# Side-chain swaps in a minibinder for a Bacillaceae spore coat protein

The target is a spore coat protein from Bacillaceae.

Target sequence: MSNYNSSVSKSCIYELMATLLKEEEWLEDESSFFTLDKEKSSLPFLLYMNRGNLFVGKGMEEGEGDWLLSSFFTLKTLHADGACATLSVLEPIGIDGCRVASFSEVFSLLETNFCLTVDLTCFCAIQFLPSQLIERPLPDIEPKCK

Starting binder: PPIRRYTAEQFRAKLDPDSRDDRLLIRIIDAFKPDLVEVEGDTARFFVRDASGKIVLMIIFILGALKNN

Predicted starting complex, target first:
């Protein structure tokens, strides 16, 4: 029987998230750009697949098939397996209160009950967004969408 | 806006160790050893490569515009 040292890479994004969780555990009193604790303000992010495409996730809710396609997530749970995470899905809203698709149009990111679980080894890039976007109050203007 | 390019060491020297967000950036730099940091406006991109020179991770931070509101 041969032993071998596998050079199989762990997910770099998993290791990043694990590293940031350790930092959060050492800092008790913080108003932070980044947090992974679901009882605190969360840090929104985008993920890019290994081919470079922006990941669009389908967040699911228990019940009668309600769902949301979005590229905007927060971390809900980092699994102990070294690869997987459960993400909360955010609804991207423009300044006029209408749903938008790209970060350049986002004014507010609304929390939802939709979640998905991903294998973080599928991604090569992560883009962190300011936590102030989460539930950012909309200005008093008339919506352009119905 | 123009893209400014730094080595990780040059960028690390600009960070304030008394700033919590900057301490996290310092920790990321020290743990992952990016070989290039690009700054464009309020966006910083950290490029992490393997031994063959292939990019294996890009970490992007967008801090300035919304943090200053």
């Amino acid at each position: 029987m041969s032993n071998y040292n596998s050079s199989v890479s762990k997910s770099c994004i998993y290791e990043l998230m694990a590293t940031l969780l350790k930092e959060e555990e050492w800092l008790e009193d913080e108003s932070s750009f980044f947090t992974l604790d679901k009882e605190k303000s969360s840090l929104p992010f985008l993920l890019y697949m290994n081919r470079g495409n922006l990941f669009v996730g389908k967040g699911m809710e228990e019940g009668e098939g309600d769902w949301l396609l979005s590229s905007f997530f927060t971390l809900k749970t980092l699994h102990a397996d070294g690869a997987c995470a459960t993400l909360s899905v955010l609804e991207p809203i423009g300044i006029d209160g209408c749903r938008v698709a790209s970060f350049s149009e986002v004014f507010s990111l609304l929390e939802t009950n939709f979640c998905l679980t991903v294998d973080l080894t599928c991604f090569c890039a992560i883009q962190f967004l300011p936590s102030q976007l989460i539930e950012r109050p909309l200005p008093d203007i008339e919506p352009k969408c119905k | 806006p123009p893209i400014r390019r730094y080595t990780a060491e040059q960028f690390r020297a600009k960070l304030d160790p008394d700033s919590r967000d900057d301490r996290l950036l310092i920790r990321i730099i020290d743990a992952f050893k990016p070989d290039l940091v690009e700054v464009e406006g309020d966006t910083a991109r950290f490029f992490v490569r393997d031994a063959s020179g292939k990019i294996v991770l890009m970490i992007i931070f967008i801090l300035g515009a919304l943090k200053n509101n």

None of these binders has been made or tested; all structures and binding effects are computed predictions.

## F61W

F61, on the binder's third strand, rests against target F128. Is the predicted effect of F61W on affinity positive, negative, or null?

Positive, and this variant becomes the working design. W61 still meets target F128, and its broader ring may cover that aromatic surface better, although the binder's second helix loses some contacts.

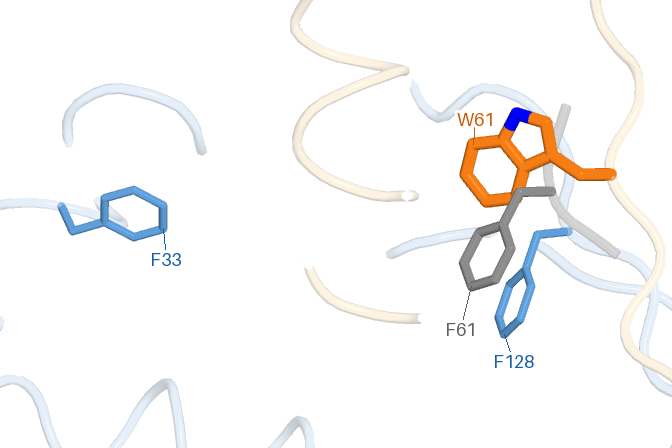
F61W beside target F33 and F128, with the old side chain gray, the new one orange and target residues blue. Here and below, any dashes link polar atoms that lie close in one sampled model; a bond that most other predictions lack is treated as absent in the text.

## D21F, M58I and I60Q

Binder D21 grazes target P130 and Q132. M58 and I60 form backbone hydrogen bonds with target C124, I126 and F128, and touch its Y48, A125 and Q127. Would these swaps make the binder better?

Probably not; it looks far worse. No reliable bound arrangement emerges, so contacts cannot show which swap is responsible.

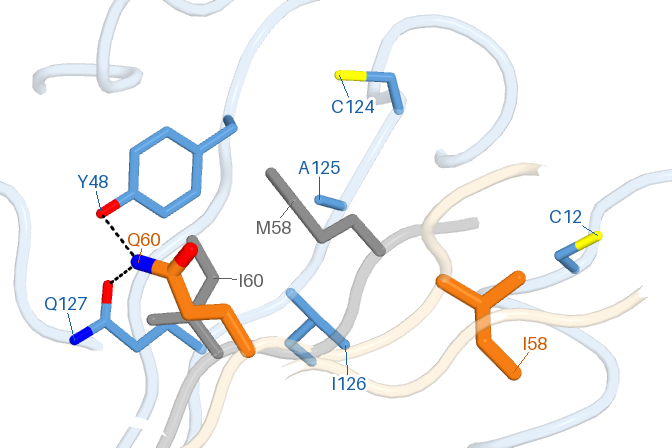
I60Q and M58I with target Y48 and C124 through Q127.

## L57N

L57, on the binder's third strand, lies against target C12 and I13. Which word fits the L57N variant's predicted binding: stronger or weaker?

Much weaker. N57 only brushes target C124, and neighboring M58 loses its backbone bond to that residue. A polar amide probably cannot replace leucine on this nonpolar patch.

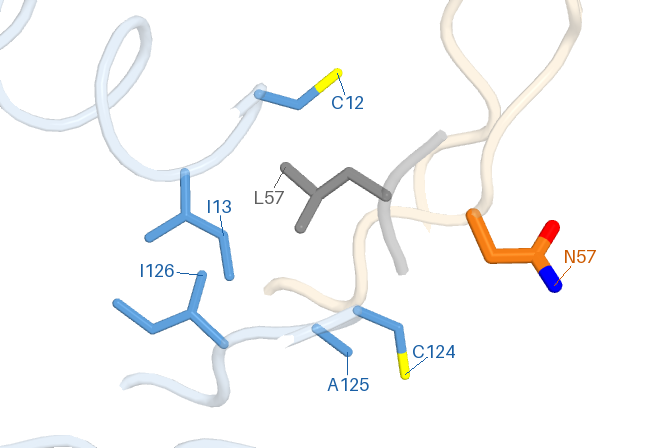
L57N with target C12, I13 and C124 through I126.

## F32Y, I59H and I60A

Binder F32 and I59 both touch target L16, and I59 also meets target I126 and F128. I60 pairs with the target strand and contacts its Y48 and Q127. Should this combination be avoided?

Yes, predicted binding drops sharply, leaving no dependable model of the complex. Adding polar groups and removing nonpolar bulk may both contribute.

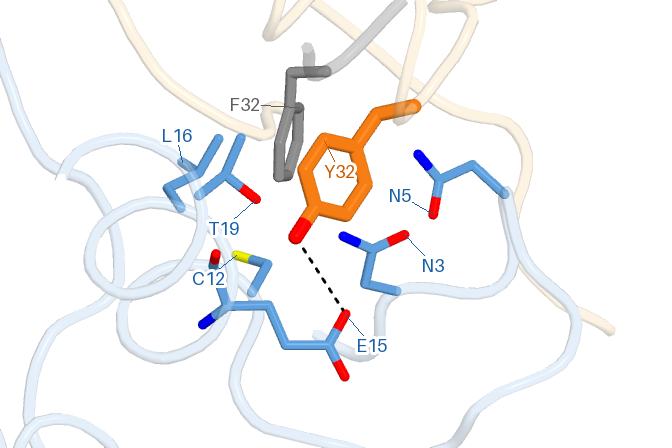
F32Y near target C12, E15, L16 and T19.

## I28L, L57I and I60L

Binder I28 touches target F128, L57 covers target C12 and I13, and I60 meets target Y48 and Q127. Can this variant out-bind the working design?

No, it is predicted to tie, and is set aside. The binder shifts: I57 takes over M58's backbone bonds to target C124 and I126, L28 meets target L16, and L60 reaches target F33 and F128. The new packing apparently offsets what is lost.

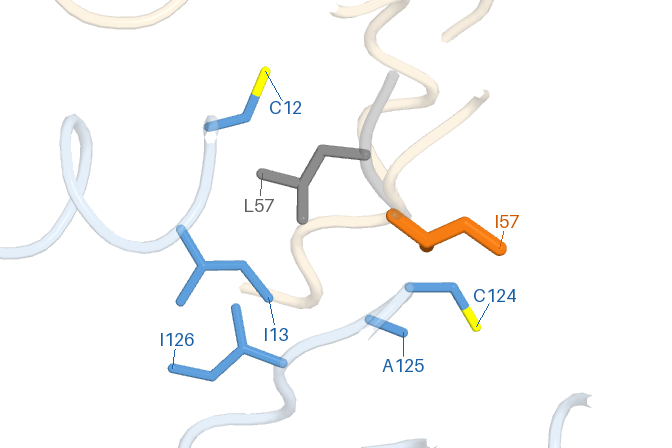
L57I with target C12, I13 and C124 through I126.

## L24D and L57F

L24, on the binder's second helix, skims target L43, while L57 sits against target C12 and I13. Is the pair's predicted effect on affinity positive, negative, or null?

Strongly negative. The binder cannot be placed with confidence. A charge near nonpolar surface or an oversized ring could each be responsible.

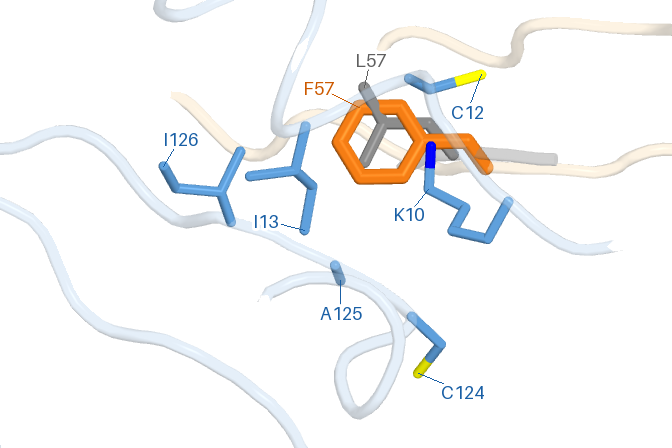
L57F near target K10, C12, I13 and C124 through I126.

## A31V and F32L

On the binder's second helix, A31 lightly contacts target T19 and E23, and F32 leans on target L16. Would these swaps improve the binder?

Probably not; it looks worse. V31 settles against target T19 and L32 retains target L16, but binder V56 loses target C12. These contacts do not clearly explain the decline.

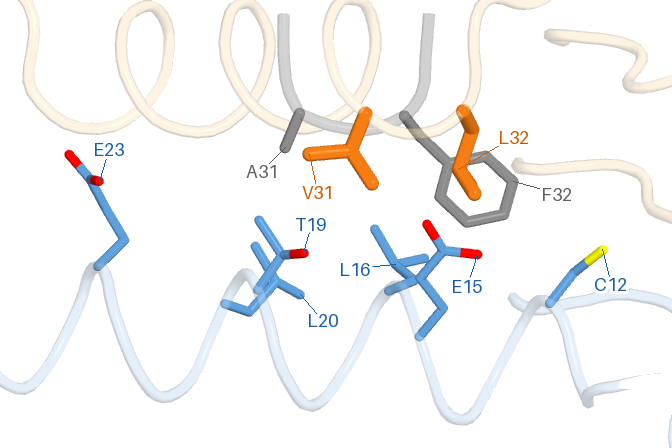
F32L and A31V facing target C12, L16, T19 and E23.

## L57I

This swap alone changes the binder leucine that covers target C12 and I13. Is predicted binding stronger or weaker?

Weaker. I57 only grazes target C124 and A125, the binder shifts, and M58 loses its backbone bonds to the target. Branching close to the backbone may fit poorly here, a cost the accompanying swaps perhaps offset in the earlier tie.

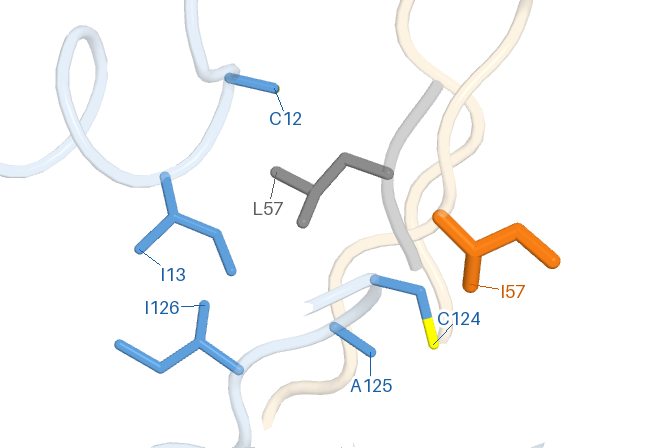
L57I beside target C12, I13, C124 and A125.

## L24I

Binder L24 makes only glancing contact with target L43. Should L24I be avoided?

No, it boosts predicted binding and joins the working design. I24 nestles against target L20 and L43. Nearby, binder D21 gains a hydrogen bond to the backbone of target S131, R27 meets target E23, and I28 reaches target L20. Isoleucine's shape seems to seat the whole helix better.

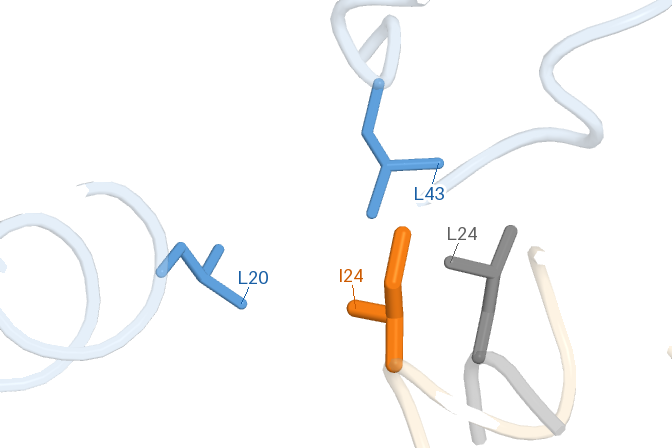
L24I with target L20 and L43.

## Y6E and M58E

Binder Y6 lies in a loop with no lasting target contact. M58 bonds through its backbone to target C124 and I126 and touches target A125. Can this variant out-bind the working design?

Yes, it is predicted to, and both swaps are kept. E58 preserves those contacts, as backbone pairing needs no methionine, and E6 still has no steady partner. Binder I62 loses its backbone bond to target F128, so the contacts leave the gain unexplained.

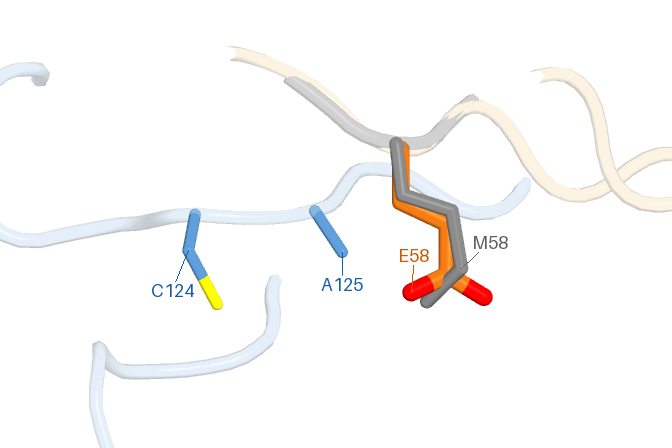
M58E beside target C124 and A125.

## I28N and I59E

Binder I28 contacts target L20 and F128, and I59 contacts target L16 and F128. Is the expected effect of these swaps on affinity positive, negative, or null?

Negative, by a wide margin. The binder docks differently, with N28 skimming target Y48 and Q127 and E59 hydrogen-bonding to that glutamine. The original nonpolar patch probably cannot repay the cost of stripping water from polar groups.

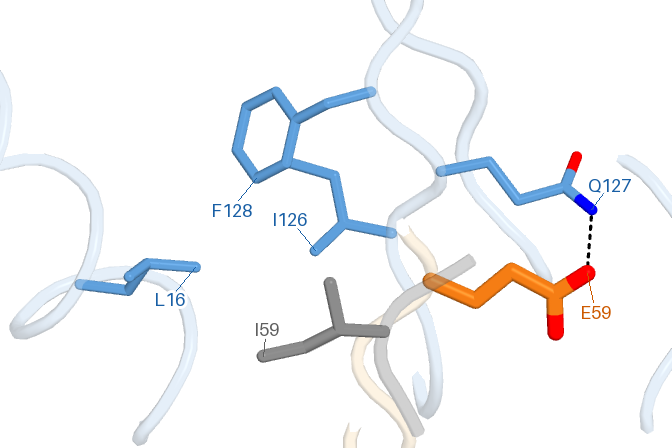
I59E with target L16, I126, Q127 and F128.

## D21N and I60V

Binder D21 hydrogen-bonds to the backbone and side chain of target S131. I60 pairs with the target strand and touches its Y48 and Q127. Would these swaps make the binder better?

Probably not; it looks much worse. N21 bonds to target Q132 instead, while V60 keeps the pairing but loses target Y48. Losing the serine bonds is a plausible cause, though neither swap is tried alone.

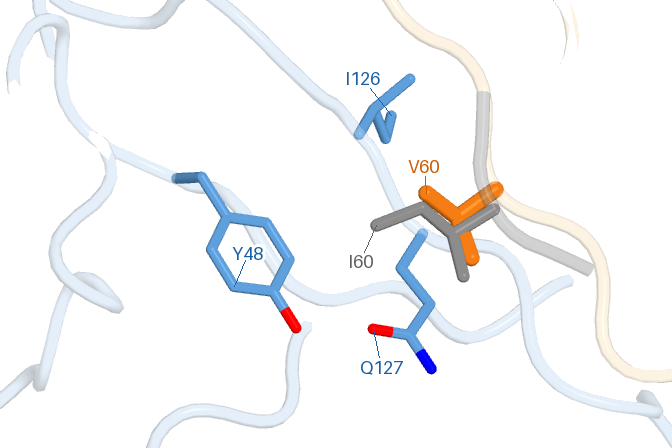
I60V with target Y48, I126 and Q127.

## A31R, D35E and E40Q

Binder A31 just reaches target T19, while D35 and E40, on the binder's first strand, have no steady target partners. Is this variant's predicted binding stronger or weaker?

Stronger, and all three swaps enter the working design. R31 forms a salt bridge with target E15 and a hydrogen bond with target T19, and binder F32 and V48 gain contact with target C12. E35 and Q40 remain unengaged, making arginine the likeliest contributor, though its effect is not isolated.

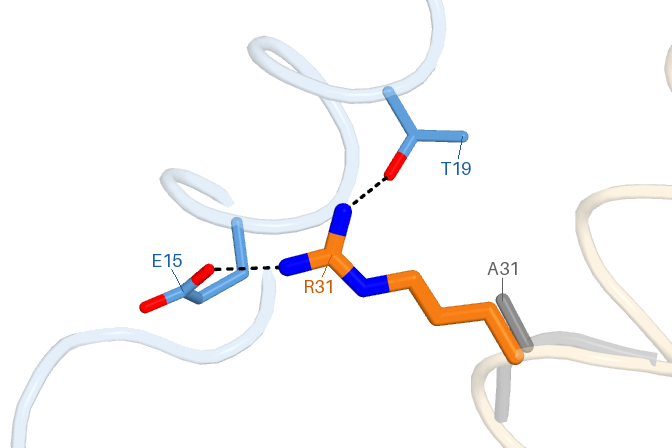
A31R with target E15 and T19.

## I59Y, I62V and L63F

Binder I59 sits against target L16 and F128, I62 runs along target Q127 through P130, and L63 brushes that proline. Should this combination be avoided?

Yes, modelled binding falls steeply. Y59 loses target F128, V62 keeps its backbone bond but loses target Q127, and F63 finds no steady partner. Tyrosine may be too bulky or polar for position 59, but the other swaps could share the blame.

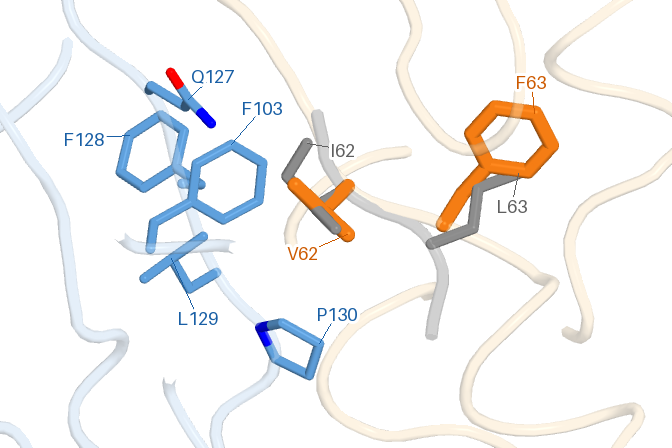
I62V and L63F near target F103 and Q127 through P130.

## R23E and R27E

Binder R23 grazes target L27, and binder R27 forms a salt bridge with target E23. Can a variant reversing both charges out-bind the working design?

No, it is predicted to fall short. The salt bridge disappears, binder E27 only skims target T19, and binder E23 has no lasting contact. Repulsion from target E23 may add to the cost.

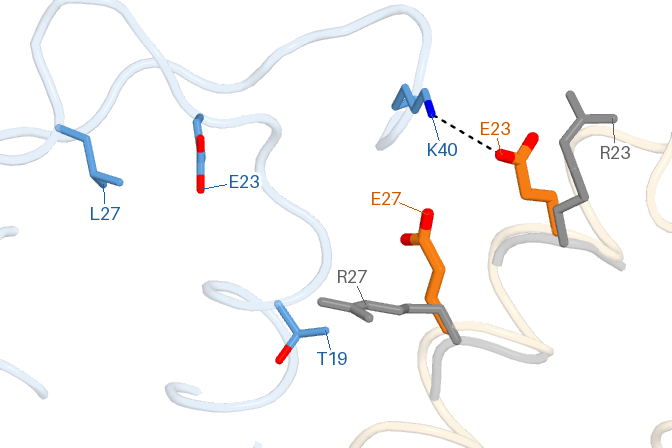
R27E and R23E with target T19, E23, L27 and K40.

## R27N, I60S and L63Y

Binder R27 bridges to target E23, I60 pairs with the target strand and touches its Q127, and L63 brushes target P130. Is the predicted effect on affinity positive, negative, or null?

About null, so the working design stands. N27 hydrogen-bonds to target E23, S60 keeps the backbone bonds, and Y63 has no steady contact. A neutral hydrogen bond may substitute for the salt bridge, and position 60 seems to contribute mainly through its backbone.

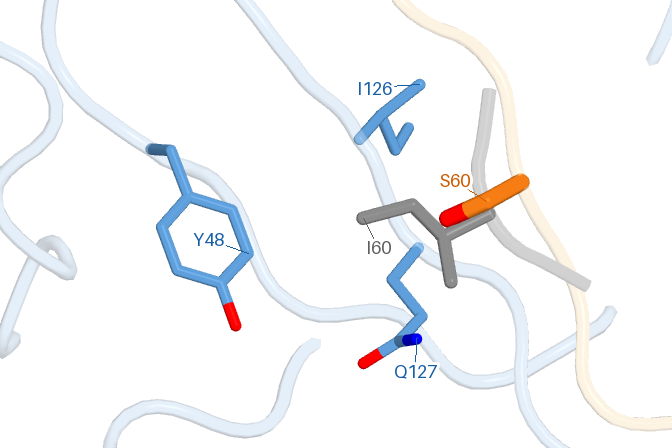
I60S with target Y48, I126 and Q127.

## V48L and I60V

V48, on the binder's second strand, touches target C12, while I60 bonds to the target strand and meets its Q127. Would these swaps make the binder better?

Probably not; it looks unchanged, and neither is kept. Both new residues preserve those contacts. Valine's acceptability here suggests that D21N drove the earlier loss, although the surrounding sequence differs.

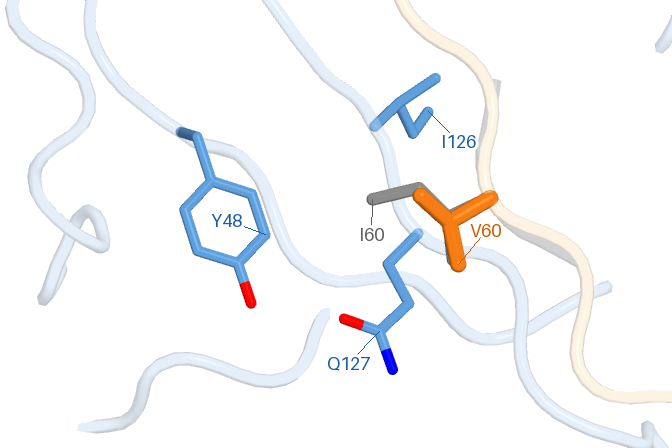
I60V beside target Y48, I126 and Q127.

## What the predictions favor

The best design carries Y6E, L24I, A31R, D35E, E40Q, M58E and F61W, and is predicted to bind far better than the starting binder.

Its sequence: PPIRRETAEQFRAKLDPDSRDDRILIRIIDRFKPELVEVQGDTARFFVRDASGKIVLEIIWILGALKNN

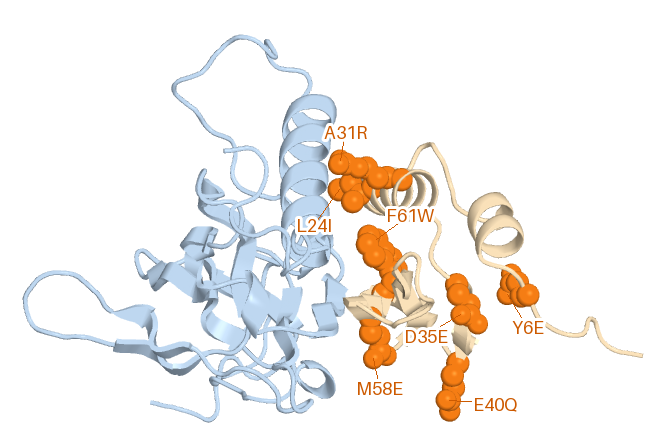
The final complex, with the target pale blue, the binder pale orange and side chains that differ from the start as orange spheres.

The predictions favor a binder strand whose positions 58, 60 and 62 pair through the backbone with target C124, I126 and F128. Side chains have some freedom at 58 and 60. The alternating positions prefer well-fitted nonpolar groups: L57 on target C12 and I13, I59 on target L16 and F128, and W61 on target L43 and F128.

On the binder's second helix, nonpolar I24, I28 and F32 extend that packing. Polar partners complete the modelled interface: D21 for target S131, R31 for target E15 and T19, and arginine or perhaps asparagine at 27 for target E23.

The predictions argue against replacing binder L57, even with isoleucine. On evidence from combined swaps, they also disfavor replacing D21, putting polar groups at 24, 28 or 59, and making binder positions 23 and 27 acidic.